Substitutions in an antibody Fv designed against CyaY

The target is the iron-sulfur cluster assembly protein CyaY from Gammaproteobacteria.

Target sequence: MSLSNSQFHDLVDTTQINLEDIIDNSDVDIDIENSAGILTLTFENQHQLILSRQEPLKQLWLADRTGGFHFDYDSSQTAWYCAGTEQTLGQMLSDILLAHTQHNFDLSSL

Starting Fv, with the heavy (H:) and light (L:) chains each numbered sequentially: VH: EVQLQQSGAELVRPGASVKLSCTASGFTYTSRYMHWVKQRPEQGLEWIGRIDLSDGSARYAPKFQDKATITADTSSNTAYLQLSSLTSEDTAVYYCTRGPWVPNDKFAYWGQGTTLTVSS VL: DIQMTQTTSSLSASLGDRVTISCRASQDISIDLNWYQQKPDGTVKLLIYYASNLESGVPSRFSGSGSGTDYSLTISNLEQEDIATYFCQQTYTAFRTFGGGTKLEIK

Predicted complex (target, then binder):
């Protein structure tokens, strides 16, 4: 089942808002910028994590200084999924945020 | 210094088993996965499988499902590849490889390779 | 399983040449394709990830392109150190598969 452009953008927007809310409700100091549909997290050491969208591919992309990942929406899991690593976006982000902040985030709702 | 150090060359007889090792050192972050790759003489690279270092679970390419067992010892940052019921088809160089850090899983770092010779 | 096909198994070129190595996937793999270089001594190095991204430390004369099923690696201004076998690899699924390799020789 393919996503329309509108459905794709709604899913990405919801994902970004949920991530922002989780981080904002924590006591962890992460700078968040959402501009033109691109969500950027900046950590205390100035490293960045970028969550962007690729409409033609219907993919959500996550990137940092060492590489990137792309996610397809898996409706059976109700989650963004990277088949190459067999991880959801929430699983991957929890690992990344733990490494940068030493804080365990529950990102299973993404 | 970042490296993946593999165990030394092995010469074994058909029907035996062998266990190869790969130890990671110098990495700032742990990787989630360690992968094993086979290369026979005159052939290309073949992915054998990988282990999830966080929980010890492994996945295998179908052709290696009954040949290979991948395990890890997280306390020593070492992954293992066990090959059973060896035949001449198992004569190859075996590589371990991993990404730069969790969660990145591109094969950016490679061990030096372990040569396995199965000879009757 | 996803088959990766490199139809050219061997390629000869002169120093300074521009060479292109092709790779085809048996199904659409988005852009989940990496390129590796294996030197004659067996050393393997990642060159390109996600079809077109240059790995840190790799010379800019290497570039990748493609999406879907058809991909290519281009080496501009060929140098002696580029003598190697080049493998494509899909990362679209957890079950990684490599192309058969393209051996590059200097004539």
């Amino acid at each position: 089942m393919s996503l329309s452009n509108s459905q794709f953008h709604d899913l990405v927007d919801t994902t970004q808002i949920n991530l922002e809310d989780i981080i904002d409700n924590s006591d962890v100091d992460i700078d968040i910028e959402n501009s033109a549909g691109i969500l950027t997290l900046t950590f205390e050491n100035q490293h960045q994590l970028i969550l962007s969208r690729q409409e033609p591919l219907k993919q959500l992309w996550l990137a940092d200084r060492t590489g990137g990942f792309h996610f397809d929406y898996d409706s059976s899991q109700t989650a963004w999924y990277c088949a190459g690593t067999e991880q959801t976006l929430g699983q991957m982000l929890s690992d990344i945020l733990l490494a940068h902040t030493q804080h365990n985030f529950d990102l299973s709702s993404l | 210094e970042v490296q993946l150090q593999q165990s030394g060359a092995e010469l074994v007889r058909p029907g035996a088993s062998v266990k190869l090792s790969c130890t990671a050192s110098g990495f700032t972050y742990t990787s989630r996965y360690m992968h094993w790759v086979k290369q026979r003489p005159e052939q290309g690279l073949e992915w054998i499988g990988r282990i999830d270092l966080s929980d010890g679970s492994a996945r295998y390419a179908p052709k290696f499902q009954d040949k290979a067992t991948i395990t890890a010892d997280t306390s020593s940052n070492t992954a293992y590849l066990q090959l059973s019921s060896l035949t001449s088809e198992d004569t190859a160089v075996y590589y371990c490889t991993r990404g730069p850090w969790v969660p990145n899983d591109k094969f950016a770092y490679w061990g030096q390779g372990t040569t396995l010779t199965v000879s009757s | 399983d996803i088959q990766m096909t490199q139809t050219t198994s061997s390629l000869s070129a002169s120093l300074g040449d521009r060479v292109t190595i092709s790779c085809r996937a048996s199904q659409d793999i988005s852009i989940d394709l990496n390129w590796y270089q294996q030197k004659p001594d067996g050393t393997v190095k990642l060159l390109i990830y996600y079809a077109s991204n240059l790995e840190s430390g790799v010379p800019s004369r290497f570039s990748g392109s493609g999406s879907g099923t058809d991909y290519s690696l281009t080496i501009s201004n060929l140098e002696q150190e580029d003598i190697a076998t080049y493998f494509c690899q899909q990362t679209y699924t957890a079950f990684r598969t490599f192309g058969g390799g393209t051996k590059l020789e200097i004539k």

All structures and binding effects here are predictions, not measurements, and may be mistaken.

1. As far as predicted binding goes, L:S30I is beneficial. In CDR-L1, L:Ser30 hydrogen-bonds to the target's Gln59 (residues without a prefix always belong to the target). Isoleucine gives up that bond and lies against Trp61 and His70, two aromatic side chains on the target's strands. Covering those rings with a hydrophobic group is probably worth more than one small polar contact. Nearby, L:Ile31 loses Trp61 and L:Tyr50 loses His70, while H:Tyr29 gains a hydrogen bond to Gln102, H:Arg59 sits closer against Glu86 and H:Val102 reaches Ile96. This design becomes the current lead.

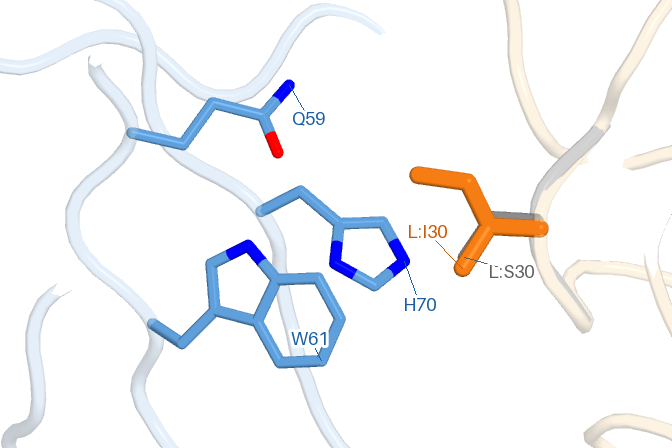
L:S30I with Gln59, Trp61 and His70, the old binder laid onto the new pose; in the close-ups, old side chains are gray, new ones orange and target residues blue. Here and below, any dashes link polar atoms that lie close in one sampled model; the text goes by what most predictions agree on, which may be fewer bonds.

2. From what the model says, H:P103L together with L:N53L likely diminishes binding a great deal. In the current lead, H:Pro103 of CDR-H3 rests on Phe69, and L:Asn53 of CDR-L2 hydrogen-bonds to the backbone of Thr66. The variant cannot be placed reliably on the target, so there are no new contacts to read. Leucine lacks both proline's backbone constraint and asparagine's polar amide, and either loss could be responsible. Neither substitution is kept.

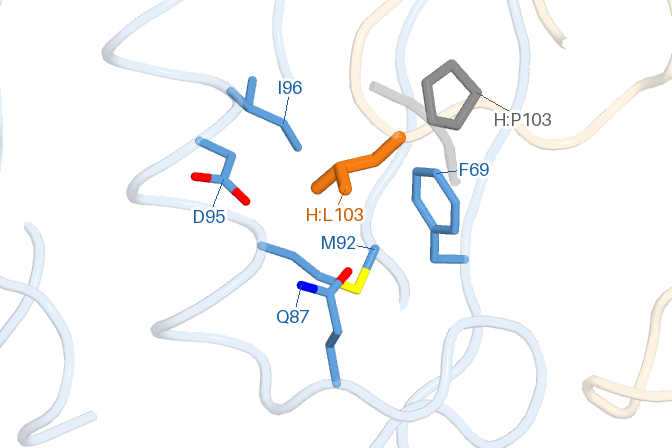
H:P103L, shown with the target's Phe69, Met92, Asp95 and Ile96.

3. Variant H:Y33V, modelled against the target, shows a large loss in affinity. H:Tyr33 in CDR-H1 lies against Thr85 and hydrogen-bonds to its backbone. With valine there, no dependable binding mode emerges. A short, branched side chain presumably cannot span the distance that the aromatic ring covers, although this substitution removes ring and hydroxyl at once and cannot tell them apart. Tyrosine stays.

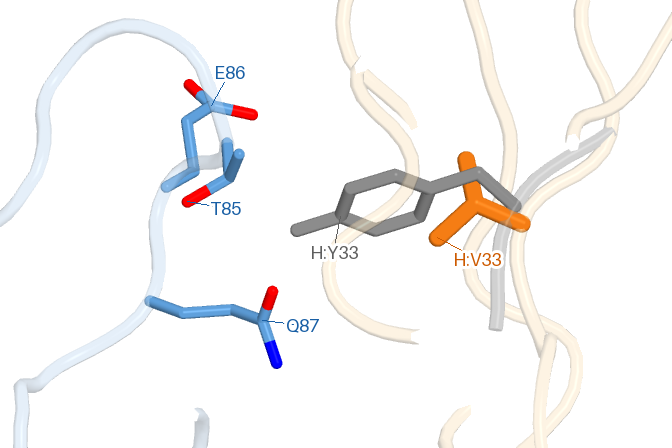
H:Y33V laid onto the earlier design's pose, beside Thr85, Glu86 and Gln87.

4. Next come H:W101F and H:P103L, both in CDR-H3, and predicted binding worsens sharply. H:Trp101 normally spreads across Asp95, Leu98 and Ala99, with H:Pro103 on Phe69. Phenylalanine is still aromatic, but it offers less surface and has no ring NH to donate a hydrogen bond. The variant's position on the target is too uncertain to interpret. H:P103L is also present in design 2, so I would not pin this on the tryptophan replacement. The current lead stands.

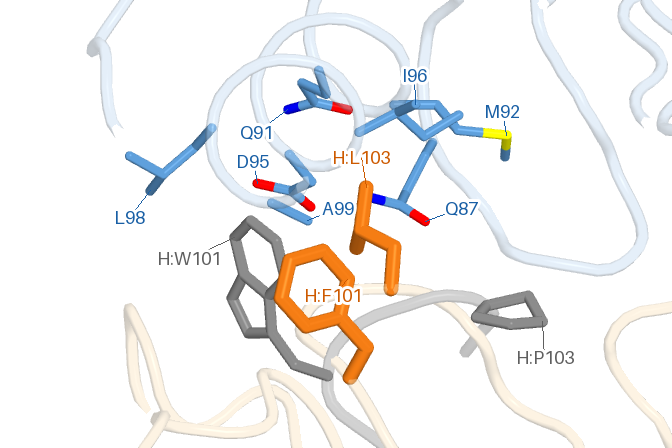
H:W101F and H:P103L laid onto the earlier design's pose, near Met92, Asp95, Ile96, Leu98 and Ala99.

5. Engagement of the target by the H:W101G plus H:P103F variant is predicted to wane severely. Glycine removes the whole side chain that covers Asp95, Leu98 and Ala99, and phenylalanine puts a bulky ring where proline meets Phe69. Both also give the backbone more freedom, so CDR-H3 may no longer hold its shape. The model finds no convincing complex, and the two effects cannot be separated. Both substitutions are dropped.

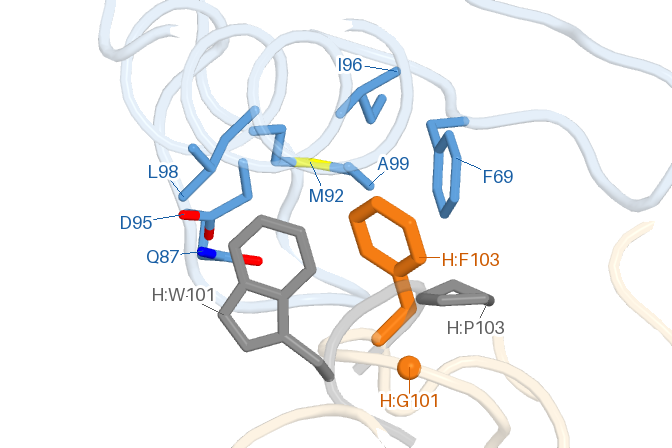
H:W101G and H:P103F, shown with Phe69, Asp95, Ile96, Leu98 and Ala99.

6. For computed binding, the pairing of H:R50W and L:I30V is strongly detrimental. H:Arg50 in CDR-H2 forms a salt bridge with Glu86, which a neutral tryptophan cannot replace. Valine is one carbon shorter than the isoleucine that touches Trp61 and His70. Losing the charge pair looks like the bigger disruption to me, but that is chemical inference, since no trustworthy pose results and neither change is tested alone. The current lead is unchanged.

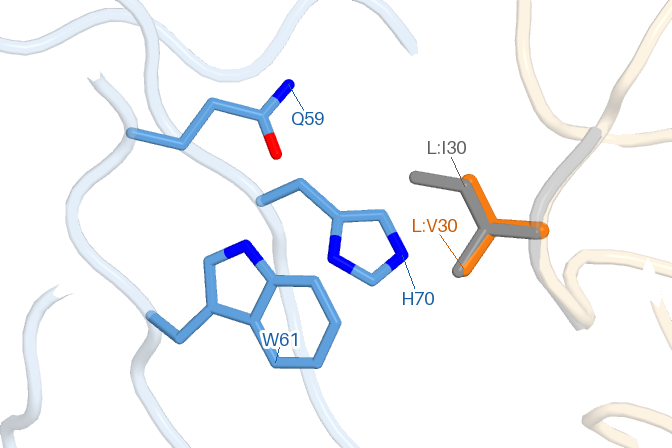
L:I30V laid onto the earlier design's pose, next to Gln59, Trp61 and His70.

7. According to the model, H:R59D likely weakens binding drastically. H:Arg59 is the other CDR-H2 arginine paired with Glu86, making both a salt bridge and close side-chain contact. Aspartate is shorter and would present a negative charge to a negative residue, and the variant has no well-defined place on the target. As a lone substitution, this is more direct evidence that Glu86 prefers a positive partner. Arginine is retained.

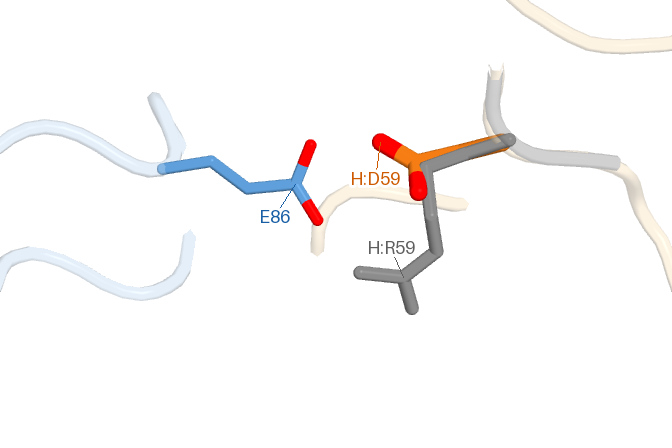
H:R59D laid onto the earlier design's pose, with the target's Glu86.

8. The variant carrying H:D105N and L:I30L shows a large predicted gain in affinity. H:Asp105 in CDR-H3 only grazes Phe69 and Thr85, whereas asparagine settles against Thr85. Its neighbor H:Asn104 now also contacts Thr85 and hydrogen-bonds to that residue's backbone. Removing a negative charge may let the loop sit more comfortably on an acidic target. L:Leu30 keeps His70 but lets go of Trp61. Elsewhere, H:Tyr33 gains contact with Glu86 and loses its bond to the Thr85 backbone, H:Tyr29 loses Gln102, and H:Arg59 lies less closely on Glu86. The credit belongs to the pair, and both substitutions enter the current lead.

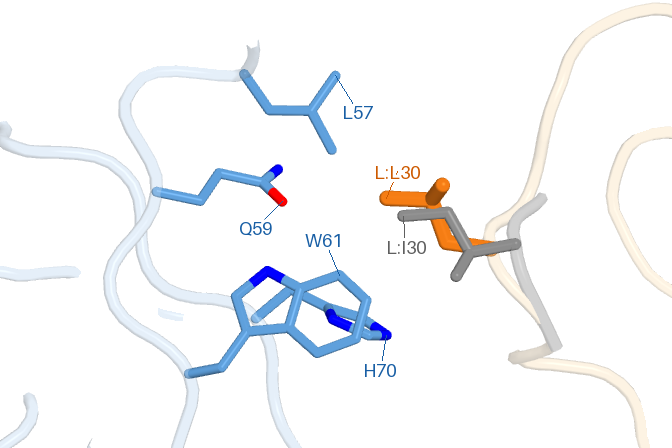
L:I30L, shown with Leu57, Gln59, Trp61 and His70.

9. With H:N105Y and L:T93N, modelled binding worsens. Tyrosine keeps the Thr85 contact and adds Phe69, while L:Asn93 in CDR-L3 merely brushes Ala83 and Gly84, as threonine does. L:Tyr50 gains a hydrogen bond to the Gly68 backbone. However, H:Asn104 loses both its bond and its contact with Thr85, and H:Trp101 loses a hydrogen bond that it makes to the Asp95 backbone in the current lead. The larger ring may displace its CDR-H3 neighbors, though L:T93N could contribute too. Neither is carried forward.

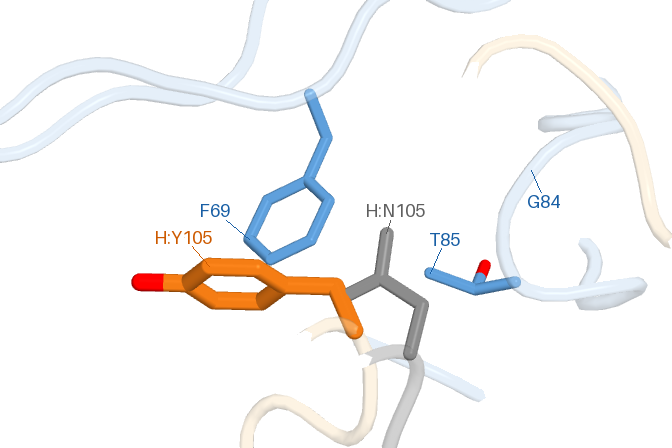
H:N105Y, shown with Phe69, Gly84 and Thr85.

10. Predicted engagement of the target by the H:Y33F plus L:R96K variant intensifies. In the current lead, H:Tyr33 lies against Glu86 and hydrogen-bonds to its backbone. Phenylalanine keeps the contact without the bond, which, together with design 3, suggests that the ring matters more than the hydroxyl. In CDR-L3, lysine preserves both the positive charge of L:Arg96 and its hydrogen bond to the Gly84 backbone. No new contact appears to explain the gain, and I cannot assign it to either substitution. This design is now the current lead.

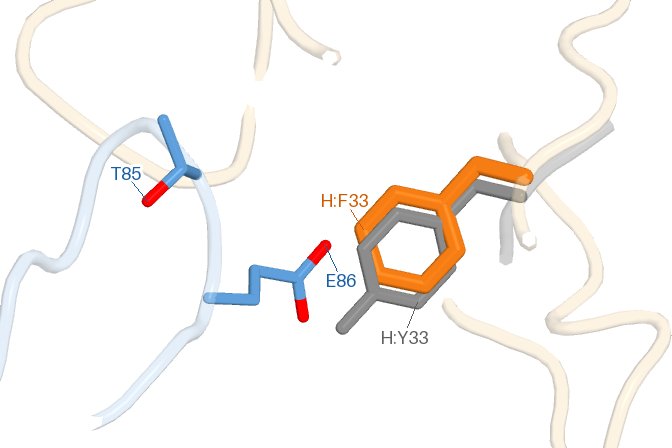
H:Y33F, shown with Thr85 and Glu86.

11. In terms of expected binding, H:P103V is detrimental. Valine touches Phe69 just as proline does, so the differences lie elsewhere. H:Trp101 loses its bond to the Asp95 backbone and H:Tyr29 leaves Leu98. New hydrogen bonds from H:Arg32 to the Glu86 backbone and from L:Tyr50 to the Gly68 backbone, plus contact between H:Trp101 and Ala99, evidently do not compensate. With this position changed alone, the likely lesson is that proline shapes the loop as well as touching the target. Proline stays.

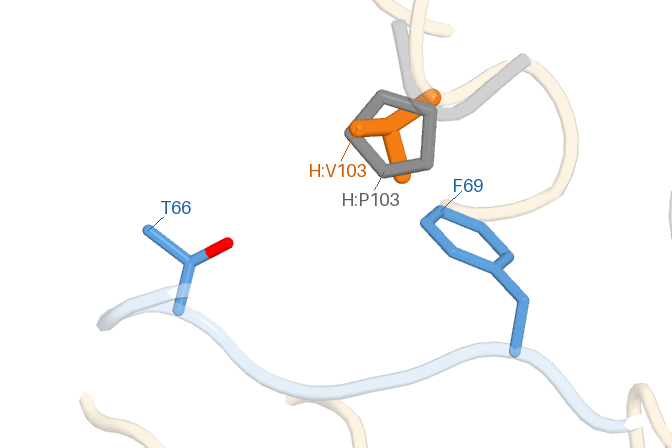
H:P103V, shown with Thr66 and Phe69.

12. Going by the model, H:T30P combined with L:L30I likely has no appreciable effect on binding. Neither threonine nor proline at this CDR-H1 position makes a lasting contact with the target. L:Ile30 recovers Trp61 alongside His70, and L:Tyr92 gains a hydrogen bond to Gln59. Unless the two substitutions cancel, leucine and isoleucine are about equally suitable, which hints that H:D105N supplies most of the gain in design 8. The current lead is kept.

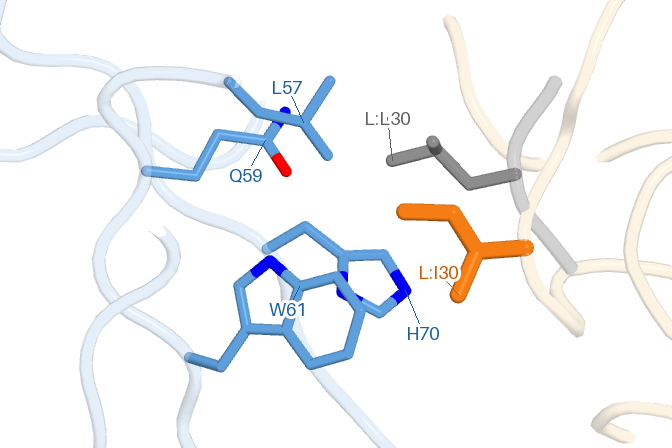
L:L30I, shown with Leu57, Gln59, Trp61 and His70.

13. Variant H:A58T comes out with a loss in computed affinity. This CDR-H2 position has no persistent target contact as either alanine or threonine, so any effect is presumably indirect. H:Asn104 loses its bond to the Thr85 backbone, while L:Tyr50 gains one to the Gly68 backbone. A branched side chain next to H:Arg59 might disturb the local structure, but the contacts do not establish a mechanism. Alanine remains.

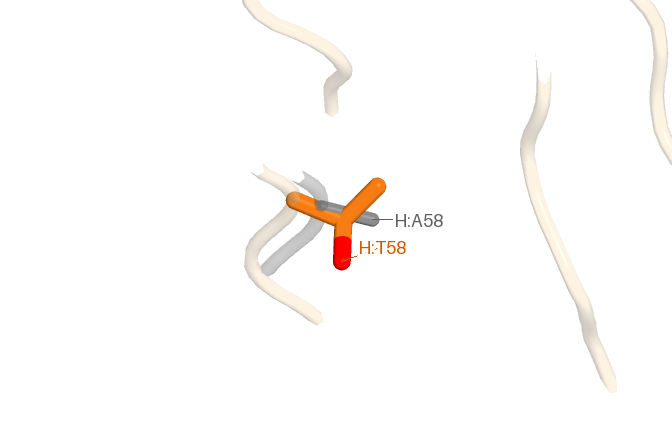
H:A58T, with no target residue close enough to be drawn.

14. Here the substitution is H:P100G, and predicted binding worsens greatly. Neither residue holds a contact with the target, yet H:Trp101 stops lying against Asp95, H:Asn105 leaves Thr85 and L:Tyr50 leaves Phe69, gaining only the Gly68 backbone bond. Swapping the most constrained residue for the most flexible one probably loosens CDR-H3, so a side chain can matter without touching the target at all. The substitution is discarded.

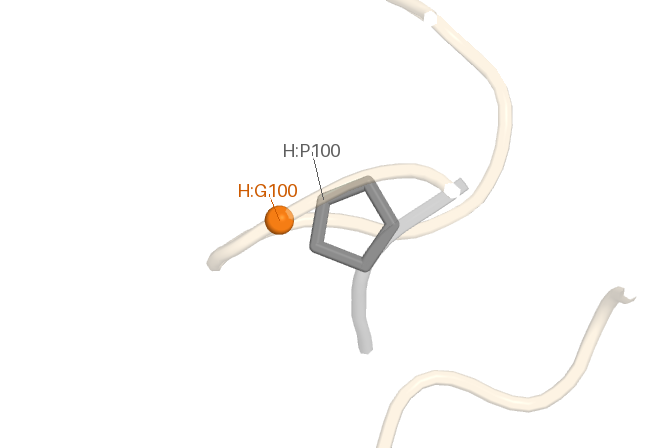
H:P100G, with no target residue near enough to appear.

15. Engagement by the H:P103Y plus L:K96R variant wanes markedly in the prediction. Tyrosine keeps Phe69 and adds hydrogen bonds to Asp64 and Thr66, arginine holds the same Gly84 backbone bond as lysine, and H:Arg32 gains a bond to the Glu86 backbone. Despite these additions, H:Trp101 loses its bond to the Asp95 backbone, as in design 11. That fits a structural role for H:Pro103, although reversing L:R96K may share the blame. Neither substitution is adopted.

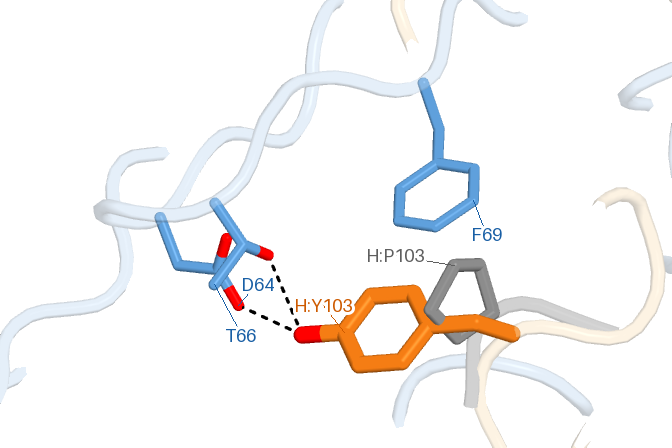
H:P103Y, shown with Asp64, Thr66 and Phe69.

The best design overall is design 10, which differs from the start by H:Y33F, H:D105N, L:S30L and L:R96K. It is predicted to bind much better than the starting Fv, with a confidently modelled interface.

Final sequence: VH: EVQLQQSGAELVRPGASVKLSCTASGFTYTSRFMHWVKQRPEQGLEWIGRIDLSDGSARYAPKFQDKATITADTSSNTAYLQLSSLTSEDTAVYYCTRGPWVPNNKFAYWGQGTTLTVSS VL: DIQMTQTTSSLSASLGDRVTISCRASQDILIDLNWYQQKPDGTVKLLIYYASNLESGVPSRFSGSGSGTDYSLTISNLEQEDIATYFCQQTYTAFKTFGGGTKLEIK

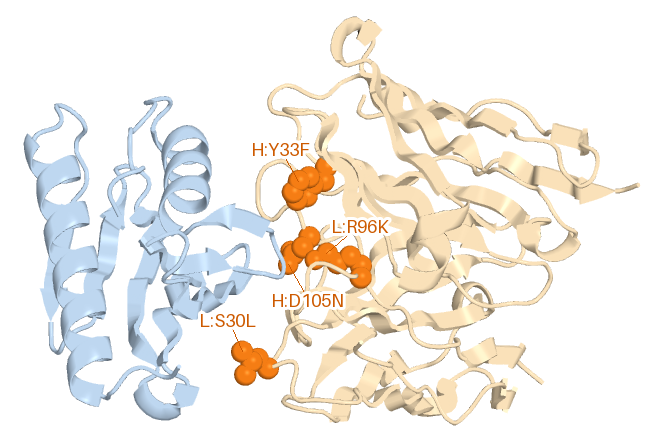
The whole final complex, with the target pale blue, the binder pale orange and the side chains that differ from the start as orange spheres.

So what does CyaY want from a binder? Around Glu86, the predictions favor two positive partners, H:Arg50 and H:Arg59, and an aromatic ring at H:33, where the hydroxyl appears dispensable. Along the adjoining loop they favor small neutral amides, H:Asn104 and H:Asn105, against Thr85, with L:Lys96 and the backbone of L:Tyr92 hydrogen-bonding to the Gly84 backbone. Near Trp61 and His70, they favor leucine or isoleucine at L:30, while L:Asp32 hydrogen-bonds to His70.

The helix bearing Asp95, Ile96 and Leu98 is covered by H:Trp101, H:Val102 and H:Tyr29, while H:Pro103 and L:Tyr50 meet Phe69. The predictions favor keeping that tryptophan, though it is never replaced alone, and both CDR-H3 prolines, H:Pro100 and H:Pro103. They argue against a negative charge facing Glu86, a small side chain at H:33, threonine at H:58, and extra flexibility or bulk in CDR-H3. Added contacts tend not to pay when they cost the hydrogen bond from H:Trp101 to the Asp95 backbone or from H:Asn104 to the Thr85 backbone.